The target is an ABM domain-containing protein from an Alphaproteobacteria bacterium.

Target sequence: MYQVTITNTFPSDSDCDMFIMVLQQQWPNFINRLPEARMDIFRSEKDQNVMQASWTFQSKEQAAEMQAIADHIILPYRKKLMPKVVRFEGEFVATVSESEN

Starting nanobody, numbered sequentially along the chain: EVQLQESGGGLVQAGGSLRLSCAASGRTDDTILMGWFRQAPGKEREFVAEIFLEGGLTYYADSVKGRFTISRDNAKNTVYLQMNSLKPEDTAVYYCAAYDVYRGGYSYWGQGTQVTVSS

This is the structural model for those sequences.
């Protein structure tokens, strides 16, 4: 299991609205090329011009496939909206859950 | 506006091969991928294969993997579907389609070409 989180800070709240709409418009047409991959979209509670796309993949290779698709369907909008981007990638290490006693 | 023209359909025996072509013309600047869909009588149109016009990344429906190959001519706005090991179940009208990045979907369609696979 491999995670990619992409935090975008846009020049305005409405640019952030637009980008969130684009993700919801574009990705349903392609996400089935990424078996068992999942994208969750979050908006910053504090700053309405900030959002995060949180991806969970089966593997690092699947994350690379996602990026190849995104270079076609998302990158044109990034060039228009010009967000500042912070990216995190990592392999799964562990789940912490409640244990008895 | 993008215009799509299919060719190469016809009648072929089961186990045979056929190659479809789709030429794209007009304003293709925003076209990021082209694909093939098919529709058998009484069924919904279904995805067959697609190719990204830059980088050549391809995807196939499970029902055609290993038998069909999508490709493109780098010098022309033409994509091909090589269909091998054809089965009667592949009988359908095959449509070429072009995906416009800003419309967010397959927005342009050809008129279709009939493929008939006989036993």

All structures here are models, so every effect on binding is a prediction rather than a measurement.

Q: The starting nanobody has no reliable placement on the target, so its E50, in CDR2, has no known partner. What does the swap E50Q do?

A: The design is predicted to bind worse. Glutamine keeps roughly the shape of glutamate and drops the negative charge, but the placement remains uncertain, so no contact explains the loss. The start remains the incumbent, the best design so far.

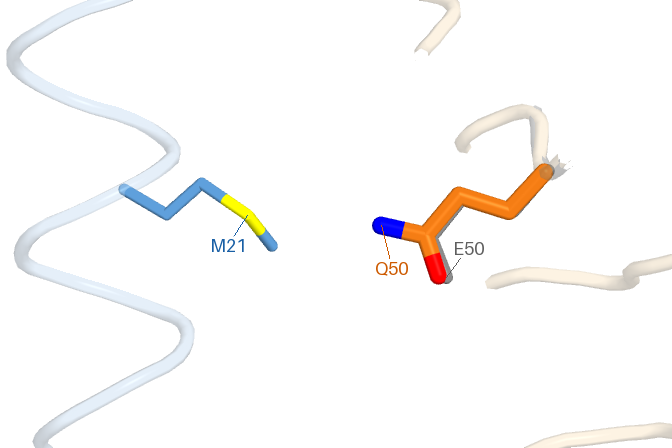
E50Q near target M21, with the old binder laid onto the new pose; the old side chain is gray, the new one orange and target residues blue. These views use one predicted model apiece and draw its polar contacts as dashes; the description keeps to bonds found in a majority of the models.

Q: Binder Y99 and Y102 sit in CDR3, with no dependable contacts. How does the design fare if Y99F and Y102F remove the hydroxyl from each ring?

A: It is inferior by the score and is set aside. The model still cannot settle on a binding mode, and the cost cannot be assigned to either swap.

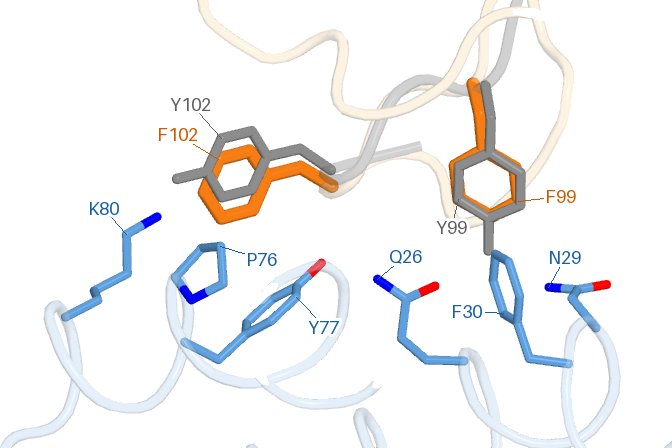
Y99F and Y102F with target Q26, N29, F30, P76, Y77 and K80.

Q: Neither Y59 in the binder's CDR2 nor V101 in CDR3 has an established partner. What follows from Y59L with V101T?

A: The modelled interaction gets weaker. One swap gives up an aromatic ring and its hydroxyl, and the other makes a small hydrophobic side chain more polar. With the docking still unresolved, there is no telling which matters.

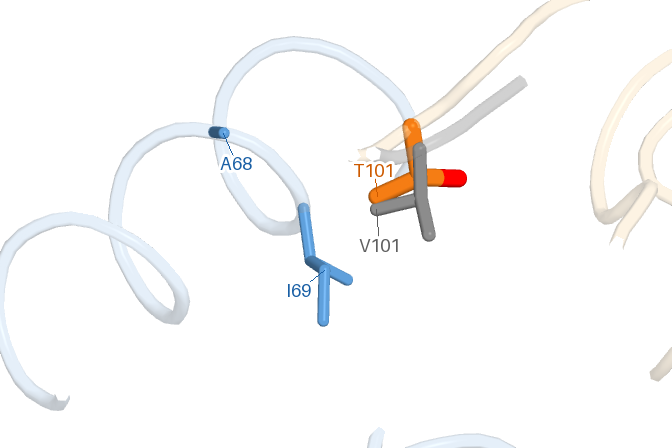
V101T near target A68 and I69, with the old binder laid onto the new pose.

Q: L33F enlarges a hydrophobic residue in the binder's CDR1, and E50R reverses a charge in CDR2. Neither original residue has a trustworthy contact. What is the joint effect?

A: The pair is predicted to impair binding. No convincing complex emerges to show whether the bulk, the charge or both are responsible.

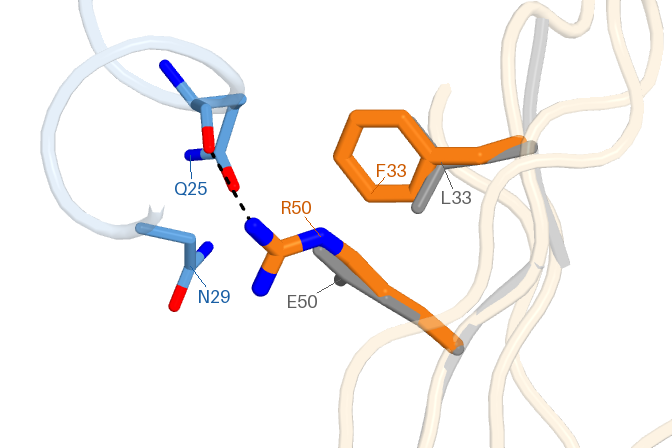
E50R and L33F near target Q25 and N29, with the old binder laid onto the new pose.

Q: Binder E50 still has no defined partner. What if E50Y puts an aromatic ring there?

A: This design also scores as inferior, and its position on the target is just as uncertain. Glutamine and tyrosine each fall short as single swaps, which suggests that the acid is useful, though these models cannot show how.

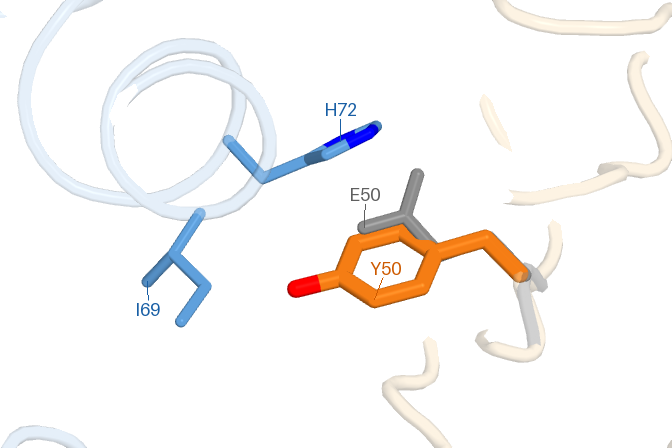
E50Y near target I69 and H72, with the old binder laid onto the new pose.

Q: In the binder's CDR3, Y102 and R103 have no contacts that can be relied on. What happens with Y102M and R103Y?

A: Binding is predicted to be worse, so the start stays the incumbent. The swaps shift the aromatic ring along the loop and remove a positive charge, but they yield no credible pose from which to read a cause.

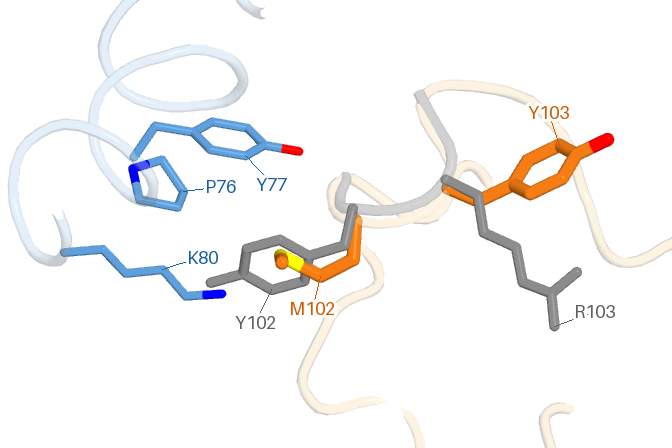
Y102M and R103Y with target P76, Y77 and K80.

Q: I32V shortens a CDR1 side chain, and Y102F removes a hydroxyl in CDR3. Neither old binder residue has a known partner. How does this combination compare?

A: It is predicted to bind far better and becomes the incumbent. The nanobody now takes a definite position against a helical surface of the target. Binder V32 just grazes target H72, while F102 rests against target P76, Y77 and K80, with a backbone hydrogen bond to Y77.

A proline ring, an aromatic ring and the hydrocarbon stem of a lysine plausibly make a good bed for phenylalanine. Still, neither swap is tested alone, and Y102F gave no gain when paired with Y99F, so the credit belongs to the combination.

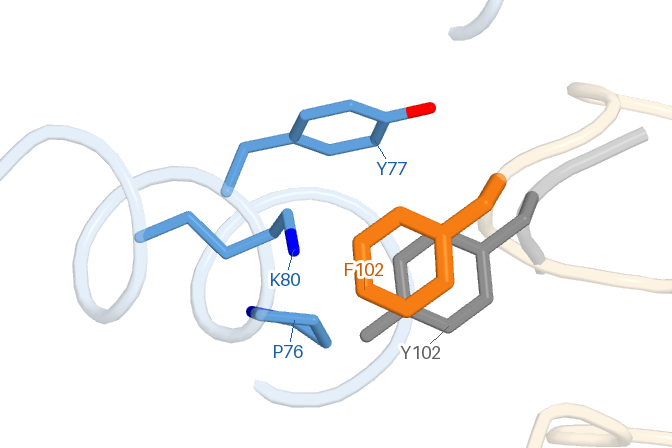
Y102F with target P76, Y77 and K80.

Q: Binder L33 lies against target F30, and binder F102 against target P76, Y77 and K80. What do L33R and F102R do together?

A: The modelled interaction gets far weaker, and the defined pose is lost. Both swaps put a positive charge where a hydrophobic side chain was making contact, in one case beside the target's positive K80. Either could be enough to spoil the fit.

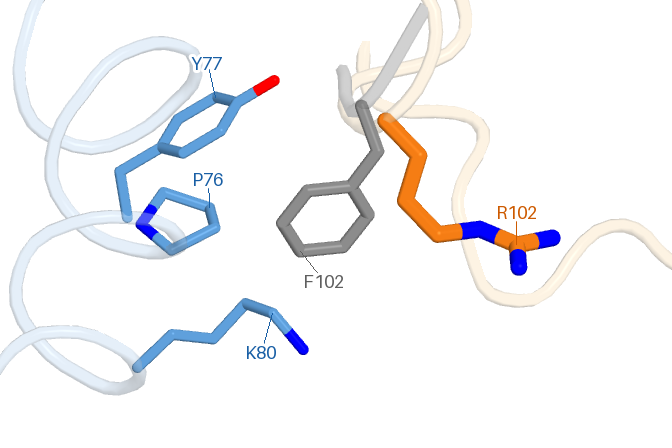
F102R with target P76, Y77 and K80, with the variant laid onto the earlier design's pose.

Q: Binder E54, in CDR2, makes a backbone hydrogen bond to target H72. What comes of E54S?

A: The swap is predicted to improve binding and is carried forward with I32V and Y102F. Serine keeps the backbone bond, and binder V32 now sits properly against H72. The long, charged glutamate side chain seems unnecessary here, and a smaller one may let the loops settle closer around the histidine.

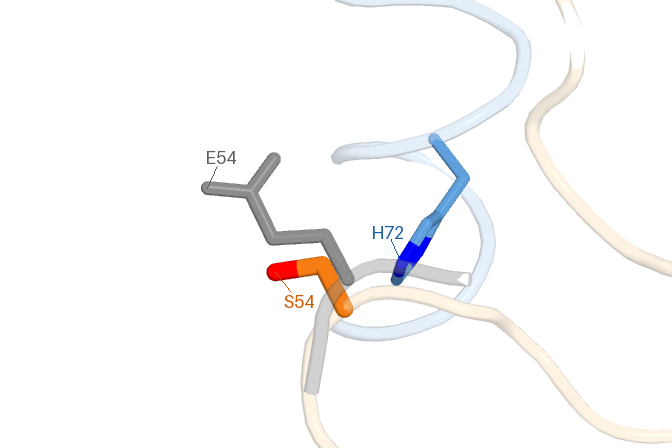
E54S with target H72.

Q: Binder V101 nestles against target I73 and P76 and makes backbone hydrogen bonds to target Q26 and Y77. How does V101F change things?

A: The design is far inferior by the score and can no longer be placed with confidence. Valine probably fills a tight space. A phenyl ring there could push the loop away, disrupting the backbone bonds along with the hydrophobic contact.

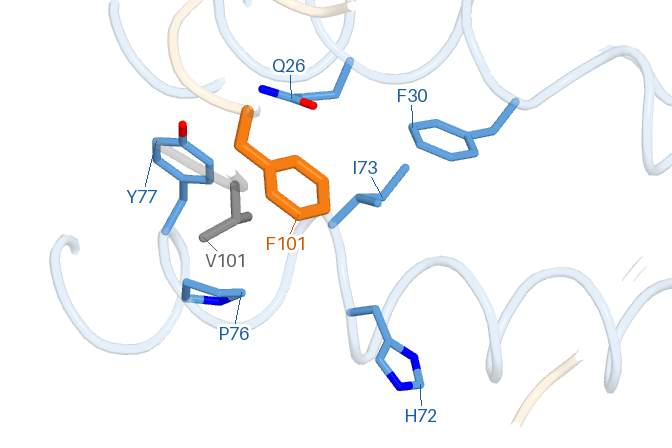
V101F with target Q26, F30, H72, I73, P76 and Y77.

Q: Binder F102 covers target P76, Y77 and K80 and bonds to Y77 through the backbone. What is the result of F102L, which keeps the position hydrophobic?

A: Predicted binding is far worse. Leucine only brushes Y77, and the contacts with P76 and K80 are gone, as is the hydrogen bond. Elsewhere, the binder's framework residue F47 loses its contact with target R33. Hydrophobicity alone appears insufficient: this patch seems to need the reach and flat face of a ring.

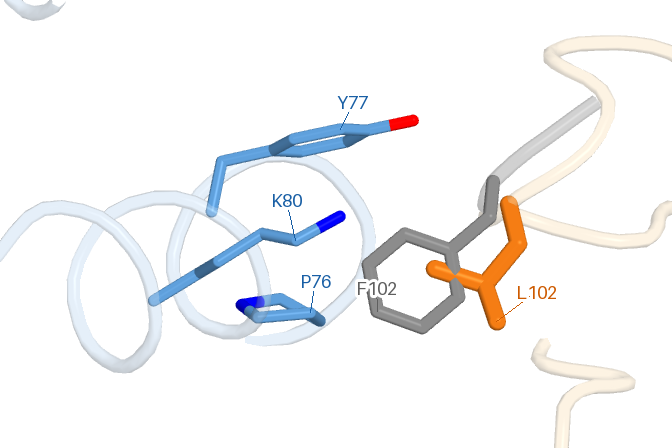
F102L with target P76, Y77 and K80.

Q: Binder V32 leans on target H72. What happens when V32F offers that histidine an aromatic neighbor?

A: The swap is predicted to impair binding severely, and the model loses its hold on the pose. Aromatic rings can stack with histidine, but only where there is room, and this spot likely has space for just a small side chain.

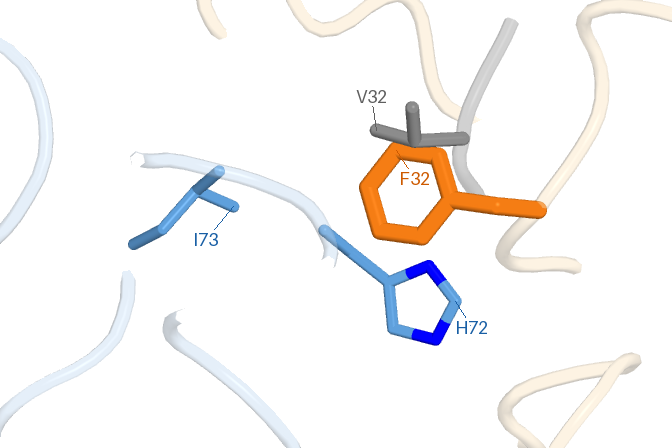
V32F with target H72 and I73.

Q: Binder V101 and F102 together contact target I73, P76, Y77 and K80, with backbone bonds to Q26 and Y77. How do V101F and F102D fare as a pair?

A: The modelled interaction becomes far weaker, with no dependable pose. Aspartate might in principle pair with target K80, but it gives up the ring's broad contact surface. Since V101F alone already causes a large loss, this design says little about F102D itself.

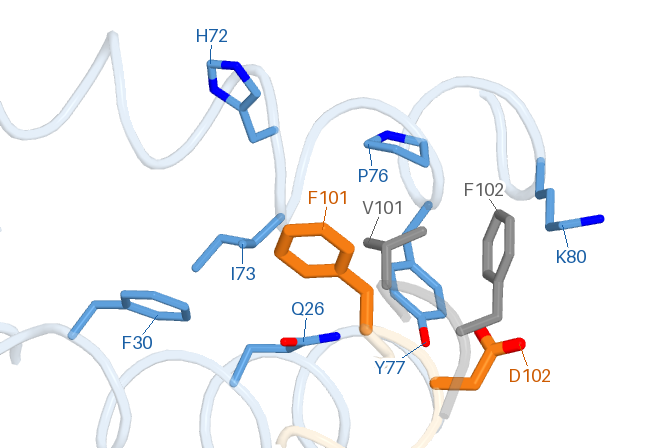
V101F and F102D with target Q26, F30, H72, I73, P76, Y77 and K80, with the variant laid onto the earlier design's pose.

Q: Binder V32 touches target H72, and binder F102 lies on target P76, Y77 and K80. What about V32H with F102M?

A: This design is predicted to bind far worse, and its placement is unclear. Histidine brings a ring to position 32, while flexible methionine takes one away from 102. That agrees with the single swaps V32F and F102L, although the shares of the loss cannot be separated.

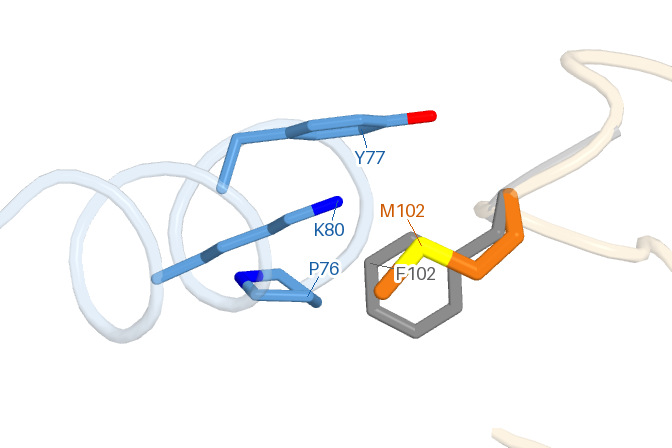
F102M with target P76, Y77 and K80.

Q: Binder D100 and S107, both in CDR3, make no persistent contact with the target. What is the effect of D100E with S107A?

A: The design is superior by the score, and both swaps join the incumbent. Neither new residue holds a contact with the target either, so the interface does not explain the gain. A change in the loop's preferred shape is possible, but unproven.

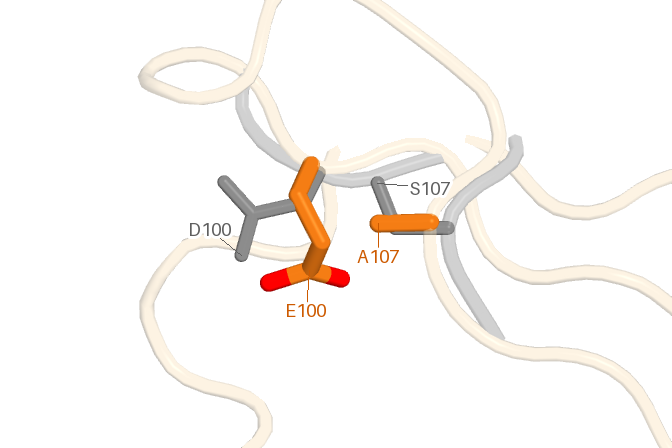
D100E and S107A, with no target residue close enough to be drawn.

Q: Binder G104, in CDR3, has no side chain and makes a backbone hydrogen bond to target N29. What does G104S do?

A: Predicted binding is about the same, so the incumbent keeps its glycine. Serine preserves the bond to N29 and adds contact with target Q25 and Q26. There is evidently room for a small side chain in the model, but the added contact brings no clear benefit.

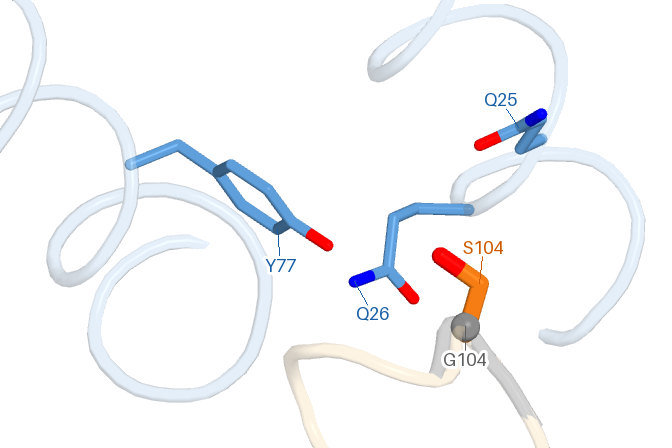
G104S with target Q25, Q26 and Y77.

Q: Binder G104 still meets target N29 through a backbone bond. What does G104A do?

A: The modelled interaction gets stronger, and the swap is kept. Alanine touches target Q25 and Q26 and retains the N29 bond, just as serine does, so the contacts alone do not distinguish them. Perhaps a methyl group fills the gap and steadies the loop without the cost of partly burying a hydroxyl.

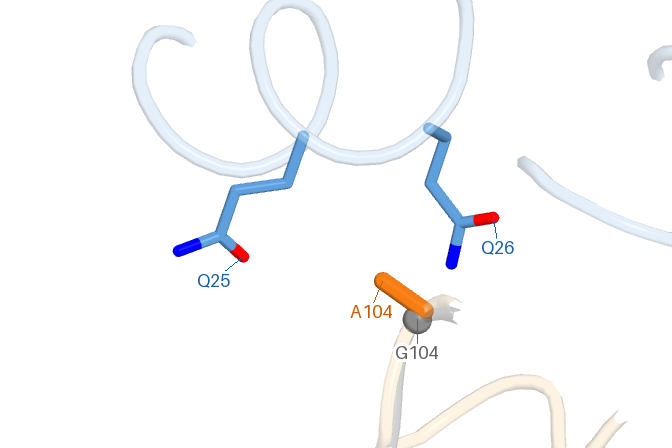
G104A with target Q25 and Q26.

This design is the best overall. It carries I32V, E54S, D100E, Y102F, G104A and S107A, has a confidently modelled interface, and is predicted to bind far better than the start.

Final sequence: EVQLQESGGGLVQAGGSLRLSCAASGRTDDTVLMGWFRQAPGKEREFVAEIFLSGGLTYYADSVKGRFTISRDNAKNTVYLQMNSLKPEDTAVYYCAAYEVFRAGYAYWGQGTQVTVSS

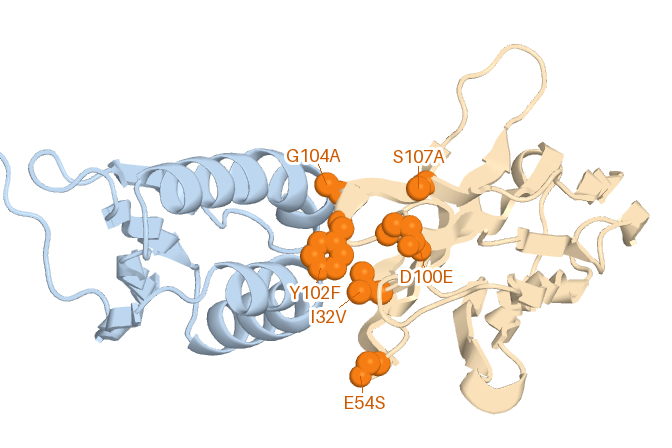
The whole final complex, with the target pale blue, the binder pale orange and the side chains that differ from the start as orange spheres.

The predictions favor a binder that fits CDR3 closely against the target's helices. That means compact valine at binder position 101 against target I73 and P76, phenylalanine at 102 across target P76, Y77 and K80, and alanine at 104 beside target Q25 and Q26. Around target H72, they favor small side chains: valine at binder position 32 and serine at 54. Binder E100 and A107 are favored as a pair, without direct contact.

Unchanged residues carry the rest of the modelled interface. Binder L33 and F52 give hydrophobic cover to target F30, with F52 also reaching I69 and H72. Binder F47 and Y59 lie against target R33, and binder E50 forms a salt bridge with that arginine, which may explain why no replacement at 50 helps. Binder Y59 hydrogen-bonds to target E65, and binder Y99 to target Q26 and N29, which argues for keeping both tyrosines, though neither is tested alone.

The models argue against bulky rings at binder positions 32 and 101, against losing the acid at 50, and against giving up the ring at 102. With less certainty, since those swaps come in pairs, they also discourage charges on the hydrophobic contacts at binder positions 33 and 102.